# Minibinder mutations against a Sphingomonas antibiotic biosynthesis monooxygenase

The target was an antibiotic biosynthesis monooxygenase from Sphingomonas.

Target sequence: MSAWPHVQWRRPIRAKWMRTPYGAFENWETIMSVKIVAFVSVKPGREEAFVAAAQTCIAASRAEPGVLYYDLWREKDGDRRFVFNELYVDDAAVQAHMASDHFKAFGIAARDLAVARPSITIAQAVDVAG

Starting binder: DVSEAIERIVERVVDLVDEAEENGRPMTEEERAEFDRAKAEFRRLIRDPSLPSLRWRIRAARLLWEAHLELEEFERELEEERQ

Here is the predicted structure of the unmutated complex.
């Protein structure tokens, strides 16, 4: 049975798209998803350059098929600390991002703009609304 | 309706991959362009606040991701057969 009841699947050569009924594994997709939160402290006077470099990486990351969200926030009332808020469909999607040219290029560009290496937290769902 | 538009996009992406595999050959330039446009439209719509839930969005994104992975594997298999 299709996860999309109104979708009429042809019998595919590979039946990987066949799904249990919607709701049978209600939180399976959320459990497999991966949250990444990264903090970057930026050198004084380098904020605009950092945001410009980040925007290139953000645009390319949002184009990745395994990336659901890829957003940049700045710490409120903080001191030039930025927060990347990322959501991936699974571990394989994270690996694809880490291997991408745009991720590697941003790492190089950011090296001279940040005061230290990013603080990166990779997290799984515990209680996520959905 | 945005959710219906996303469902049609996912269906079309899956159909394109299934058709390529059934045909046993690479997507044509036109089919590839359609596949890429569908993925771009998905990314534009998936953030719409009218969508039912985060779980719904993740499920849709996963279907698209699985289609992407299936196509990559198929293309790899075709390239290996040529060697």
């Amino acid at each position: 049975m299709s996860a999309w009841p109104h979708v009429q699947w042809r019998r595919p050569i590979r039946a990987k798209w066949m799904r249990t009924p919607y709701g049978a594994f209600e939180n399976w997709e959320t459990i497999m998803s991966v949250k990444i939160v990264a903090f970057v402290s930026v050198k004084p006077g380098r904020e605009e350059a950092f945001v410009a470099a980040a925007q290139t990486c953000i645009a390319a990351s949002r184009a990745e098929p395994g990336v659901l969200y890829y957003d940049l926030w700045r710490e409120k009332d903080g001191d030039r600390r930025f927060v990347f808020n990322e959501l991936y469909v699974d571990d394989a999607a994270v690996q694809a991002h880490m291997a991408s040219d745009h991720f590697k290029a941003f790492g190089i560009a950011a090296r001279d703009l940040a005061v230290a290496r990013p603080s990166i937290t990779i997290a799984q769902a515990v209680d996520v609304a959905g | 309706d945005v959710s219906e538009a996303i469902e049609r996009i996912v269906e079309r992406v899956v159909d394109l991959v299934d058709e390529a595999e059934e045909n046993g050959r690479p997507m044509t330039e036109e089919e590839r362009a359609e596949f890429d446009r569908a993925k771009a439209e998905f990314r534009r719509l998936i953030r719409d606040p009218s969508l039912p839930s985060l779980r719904w969005r993740i499920r849709a994104a996963r279907l698209l991701w699985e289609a992407h992975l299936e196509l990559e594997e198929f293309e790899r298999e075709l390239e290996e057969e040529r060697q």

All structures and changes in binding below were computed, and none was measured.

## 1. R43→W, I46→W, L54→I

In the starting binder, the first reference, R43 lay against target A63 and hydrogen-bonded to its backbone, I46 grazed target L68, and L54 rested on target Y69. In predicted binding, the reference had a large advantage over this mutant and was kept. The mutant could not be placed reliably, so no contacts explained the loss, though two tryptophans may have crowded the interface.

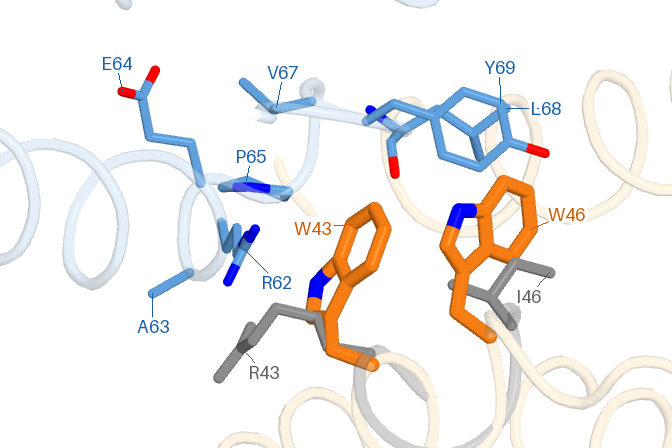
R43→W and I46→W laid onto the reference pose near target R62, A63, L68 and Y69, with old side chains gray, new ones orange and target residues blue. Dashes in these pictures mark polar contacts in a single prediction; the description keeps to bonds found in a majority of the models.

## 2. I58→L

I58, in binder helix 3, sat against target E29, T30 and L87. After I58→L, the binder was predicted to bind tighter and became the reference. Leucine kept those neighbors and added target S33 and L68, while binder R55 reached target N27. Branching farther from the backbone probably let the same hydrophobic volume fit better.

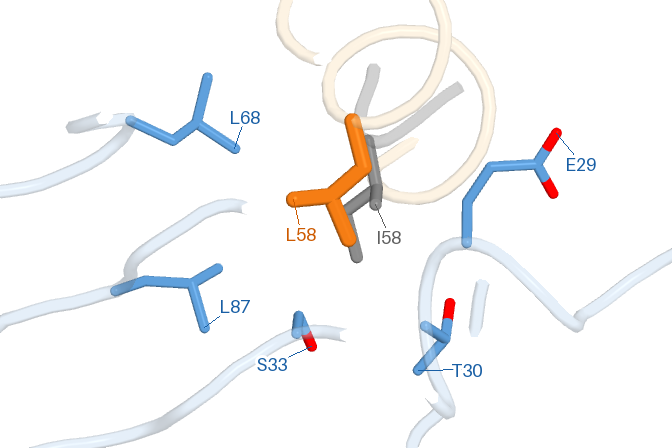
I58→L among target E29, T30, S33, L68 and L87.

## 3. V14→I, R55→A, E66→Y

V14 contacted target W9, I13 and R14. R55 touched target E26, N27 and G130, hydrogen-bonding to the E26 backbone, and E66 skimmed target I13 and K16. The mutant was predicted to be affinity-enhancing, and all three mutations were carried forward.

I14 and A55 made only faint contacts, but Y66 settled against target W17. Binder L58 gained target V89, and binder R62 formed a salt bridge with target E29. These additions may have outweighed the losses, although no mutation could be credited individually.

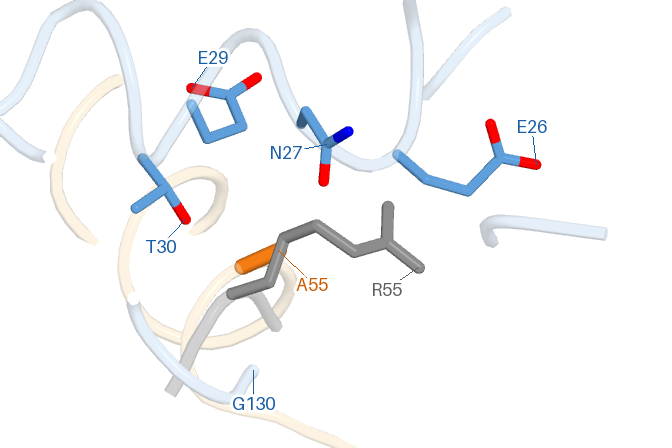
R55→A near target E26, N27, E29, T30 and G130.

## 4. E7→M

E7, in binder helix 1, leaned on target W4. Against the reference, predicted binding was a tie, and E7→M was set aside. Methionine met the same tryptophan, suggesting that this contact did not need a charge.

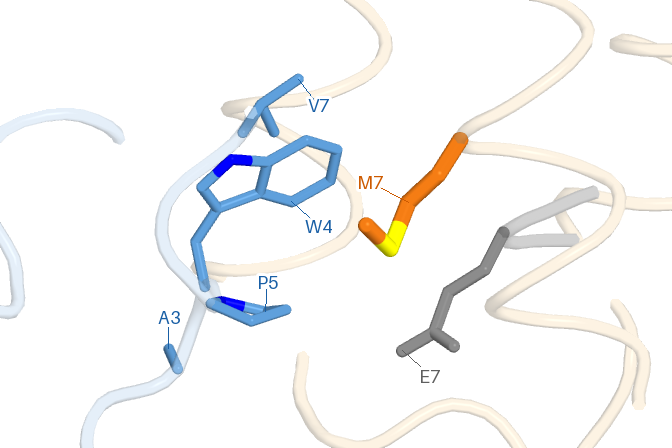
E7→M beside target A3, W4, P5 and V7.

## 5. D18→E, E21→K, H68→N

D18 formed salt bridges with target R10 and R14, E21 brushed target R11, and H68 rested on target P65. After these mutations, the binder was expected to bind as before, and the reference stood. In a shifted pose, E18 paired with target R14 and K16 and hydrogen-bonded to target W17. K21 had no lasting partner, and N68 retained target P65. One set of contacts seemed to have replaced a comparable one.

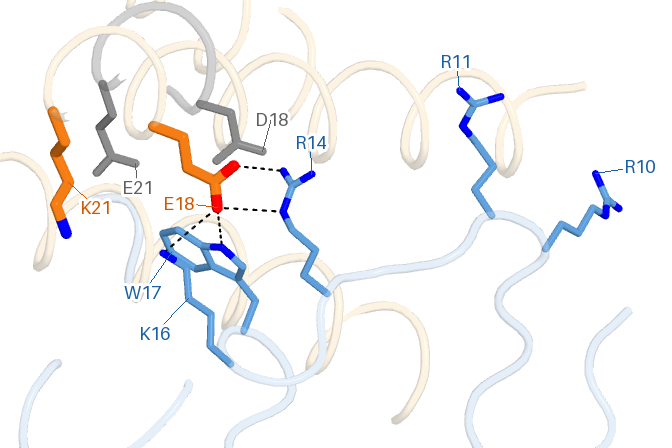
D18→E and E21→K near target R10, R11, R14, K16 and W17.

## 6. E7→I

Binder E7 still lay against target W4. E7→I was modelled as affinity-preserving and was not adopted. Isoleucine contacted target W17 instead. As with methionine, a hydrophobic side chain apparently offered nothing extra here.

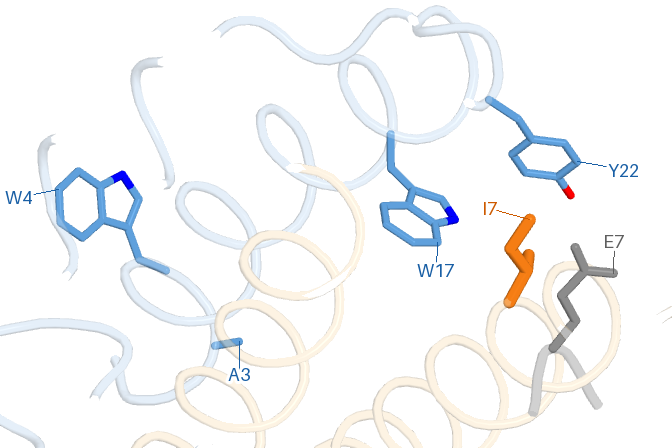
E7→I with target A3, W4, W17 and Y22.

## 7. W65→H

W65, in binder helix 3, covered target P65, G66, V89, A92, A93 and A96 and hydrogen-bonded to target D90. Predicted binding favored the reference by a wide margin, so W65 stayed. Histidine lost target A92, A96 and the hydrogen bond, although binder Y66 now bonded to D90. The smaller, more polar ring probably covered this largely nonpolar patch poorly.

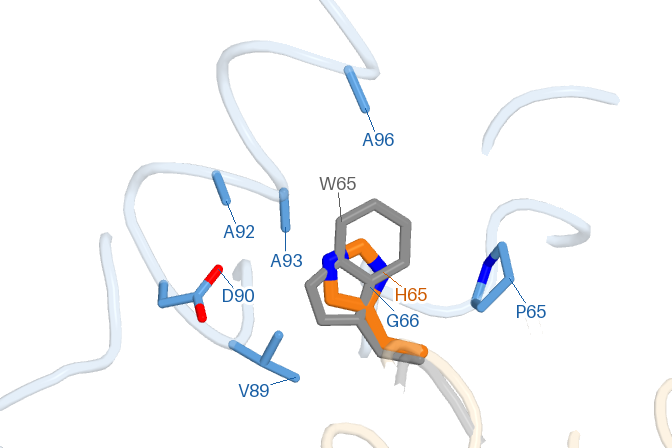
W65→H against target P65, G66, V89, D90, A92, A93 and A96.

## 8. Y66→N

Y66, in binder helix 3, contacted target W17. After Y66→N, predicted binding was about the same, and tyrosine was retained. Asparagine found no steady partner, while binder R62 traded packing against target V89 for M32. The aromatic contact therefore looked dispensable.

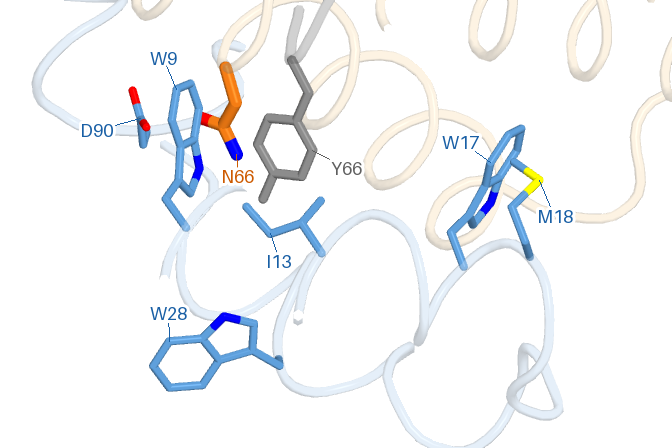
Y66→N near target W9, I13, W17, W28 and D90.

## 9. R43→L, R57→M, E70→R

R43 lay against target R62 and A63, R57 touched target L68 and hydrogen-bonded to target Y69, and E70 grazed target I13. The mutant was predicted to be affinity-lowering and was dropped. L43 kept only target A63, M57 kept only target L68, and R70 brushed target W17. Methionine cannot replace arginine as a hydrogen-bond donor, a plausible cause that was not tested alone.

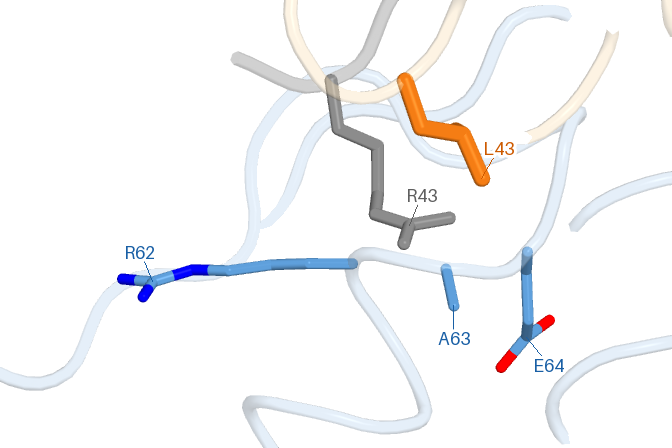
R43→L beside target R62, A63 and E64.

## 10. D18→E, I46→W, R62→K

D18 paired with target R10 and R14, and I46 touched target L68. Binder R62 formed salt bridges with target E29 and D90 and hydrogen-bonded to the backbone of target V89. In computed binding, the reference held a large advantage and was kept.

The pose shifted. E18 retained only target R10, and K62 lost target D90 and the backbone bond. W46 spread over target L68 and Y69, where binder R47, L54 and R57 lost packing. Crowding by tryptophan and lysine's more limited hydrogen bonding could both have contributed.

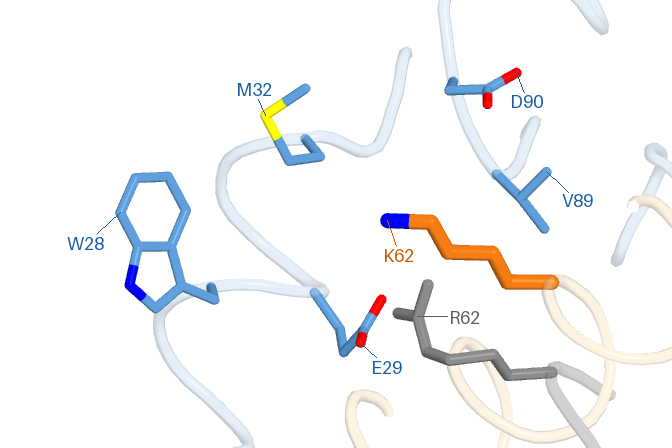
Binder R62→K among target W28, E29, M32, V89 and D90.

## 11. R43→F

R43, in binder helix 2, contacted target R62 and A63. After R43→F, the binder was predicted to bind more loosely, and the reference stood. Phenylalanine kept both neighbors and added target E64 and P65, so the contacts did not explain the loss. A rigid, bulky ring may have suited this partly charged surface poorly.

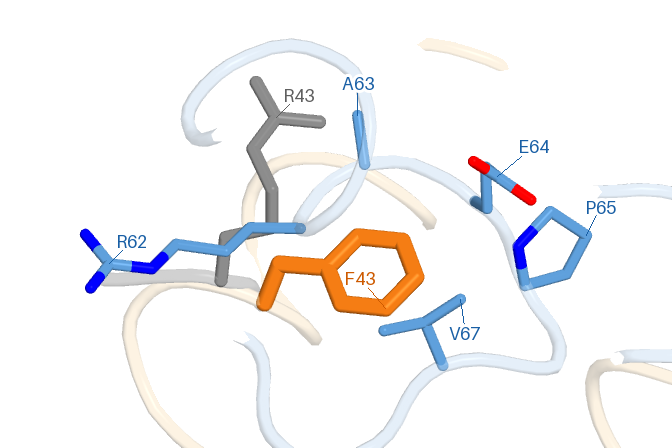
R43→F near target R62, A63, E64 and P65.

## 12. I46→F

I46, also in binder helix 2, rested on target L68. I46→F was computed to be affinity-lowering and was discarded. Phenylalanine kept that contact, but binder L54 moved from target Y69 to V128, and binder S53 lost target G130. As with tryptophan at this position, extra bulk seemed to disturb neighboring contacts.

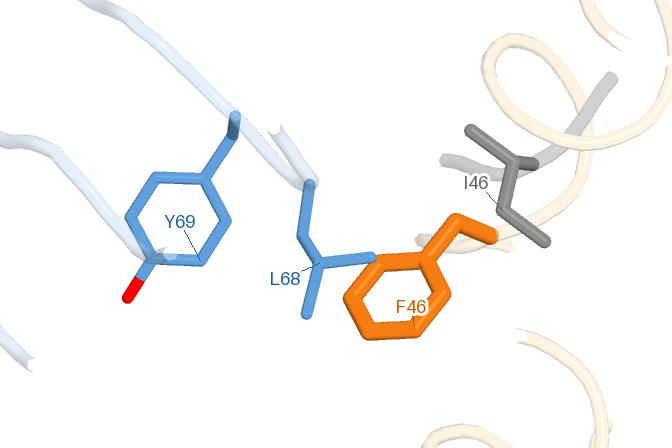
I46→F beside target L68 and Y69.

## 13. L58→F, R62→K, E70→K

L58 nestled among target E29, T30, S33, L68, L87 and V89. Binder R62 bridged target E29 and D90, and E70 skimmed target I13. Predicted binding strongly favored the reference, which was retained.

In an altered pose, F58 kept only target S33, L68 and L87, K62 lost both salt bridges, and K70 met target W17. An oversized ring and the missing arginine were both likely causes, but their effects could not be separated.

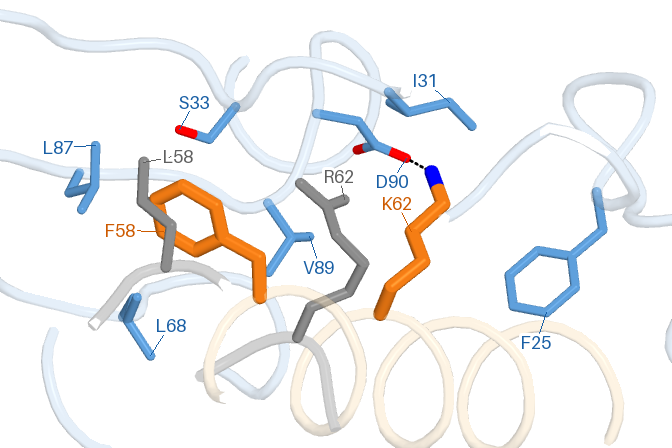
Binder L58→F and R62→K near target I31, S33, L68, L87, V89 and D90.

## 14. R57→W

R57, in binder helix 3, lay along target L68 and hydrogen-bonded to target Y69. After R57→W, the binder was expected to bind far more loosely, so arginine stayed. Tryptophan touched both residues without the hydrogen bond. The pose moved, separating binder L54 from target Y69 and G130, and binder L58 from target L68. The site appeared to prefer a slender, flexible donor.

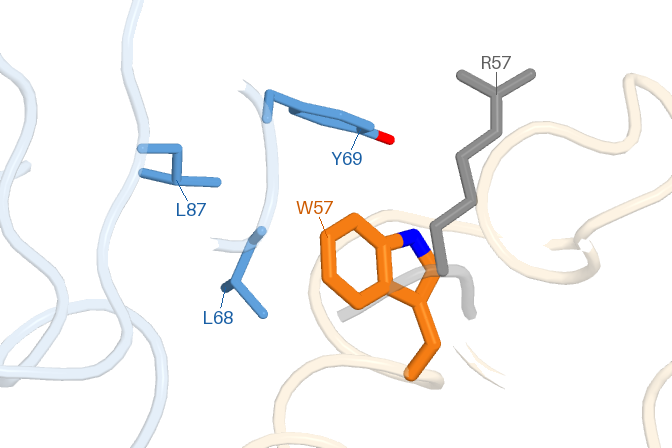
R57→W with target L68, Y69 and L87.

## 15. A60→Q, L63→E, W65→F

A60 touched target W4, L63 touched target W4 and W9, and W65 covered the patch around target P65 and V89. The mutant was predicted to be affinity-preserving and was not carried forward. Q60 had no stable contact, and E63 only grazed target R14. F65 kept all of tryptophan's packing partners, while binder Y66 took over the hydrogen bond to target D90. Unlike histidine, phenylalanine still reached target A92 and A96, suggesting that nonpolar coverage was what mattered.

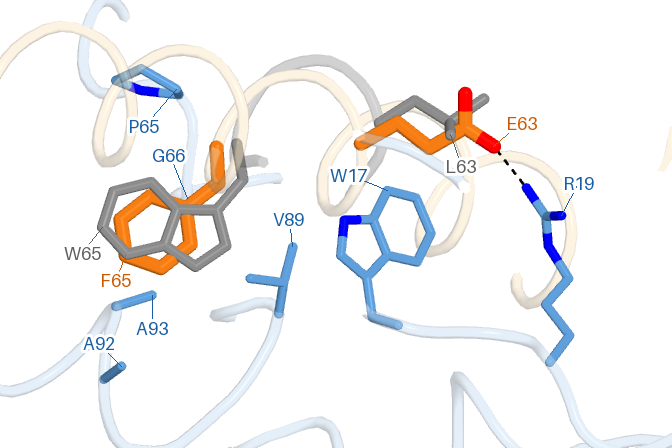
W65→F and L63→E near target W17, R19, P65, V89, A92 and A93.

## 16. R43→T, L64→M, W65→F

R43 contacted target R62 and A63, L64 brushed target P65, and W65 occupied its nonpolar patch while bonding to target D90. Against the reference, the advantage in predicted binding went to the mutant, which replaced it.

T43 touched target A63, M64 still only brushed target P65, and F65 covered the patch. Binder Y66 bonded to target D90, binder R47 moved its packing from target Y69 to target R62, and binder R62 lost its salt bridge to target E29. These exchanges gave no clear explanation. W65→F had also appeared in a tie, so the gain could be assigned only to the combination.

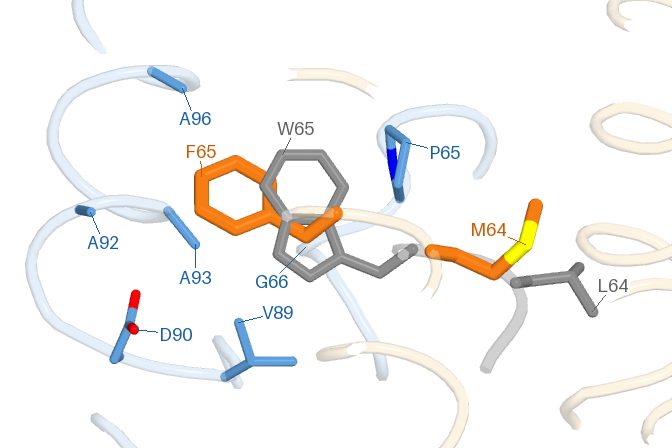
W65→F and L64→M near target P65, G66, V89, D90, A92, A93 and A96.

## 17. R8→E, R37→A, D48→E

Binder R8 in helix 1, R37 in helix 2 and D48 in a loop made no persistent target contacts. After these mutations, the binder was predicted to bind as before, and the reference stood. The replacements found no partners either, which probably explained why the charge changes mattered little.

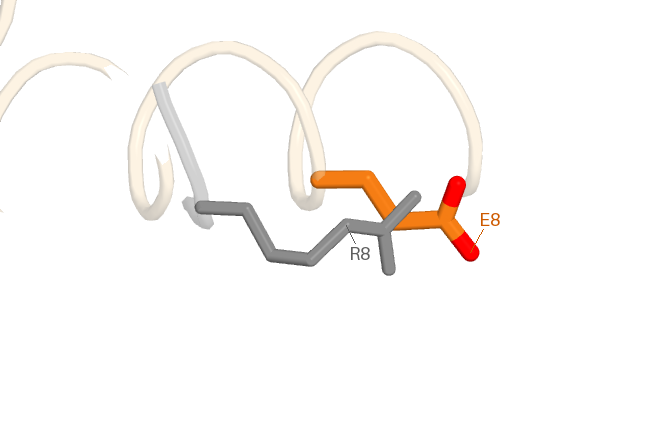
R8→E, with no target residue close enough to draw.

## The resulting design

Mutant 16 was the best overall, with predicted binding far better than that of the starting binder. It carried V14→I, R43→T, R55→A, I58→L, L64→M, W65→F and E66→Y, and its interface was modelled with confidence.

Final binder: DVSEAIERIVERVIDLVDEAEENGRPMTEEERAEFDRAKAEFTRLIRDPSLPSLAWRLRAARLMFYAHLELEEFERELEEERQ

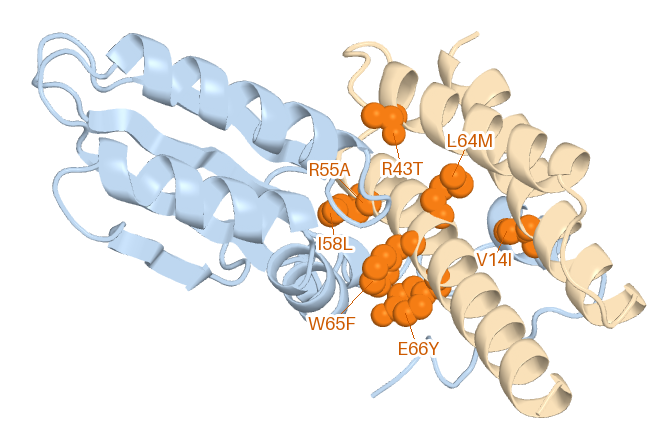
The final complex, with the target pale blue, the binder pale orange and side chains that differ from the start as orange spheres.

## What the predictions favored

The predictions favored an interface built on binder helix 3. Position 58 did best with leucine, reaching target L68, L87 and V89. Position 65 called for a large hydrophobic ring, phenylalanine or tryptophan, spanning target P65, A92 and A96. Arginine suited position 57, where it hydrogen-bonded to target Y69, and probably position 62, where it paired with target D90, although R62→K was never tested alone.

The changes to avoid were aromatic bulk at binder positions 43, 46 and 57, possibly also at 58, and histidine at 65. Threonine at 43 and isoleucine at 46 were accommodated, while the mutations tried at position 7 and away from the interface made little predicted difference. Larger side chains sometimes touched more of the target, but the predictions favored those that fitted without displacing their neighbors.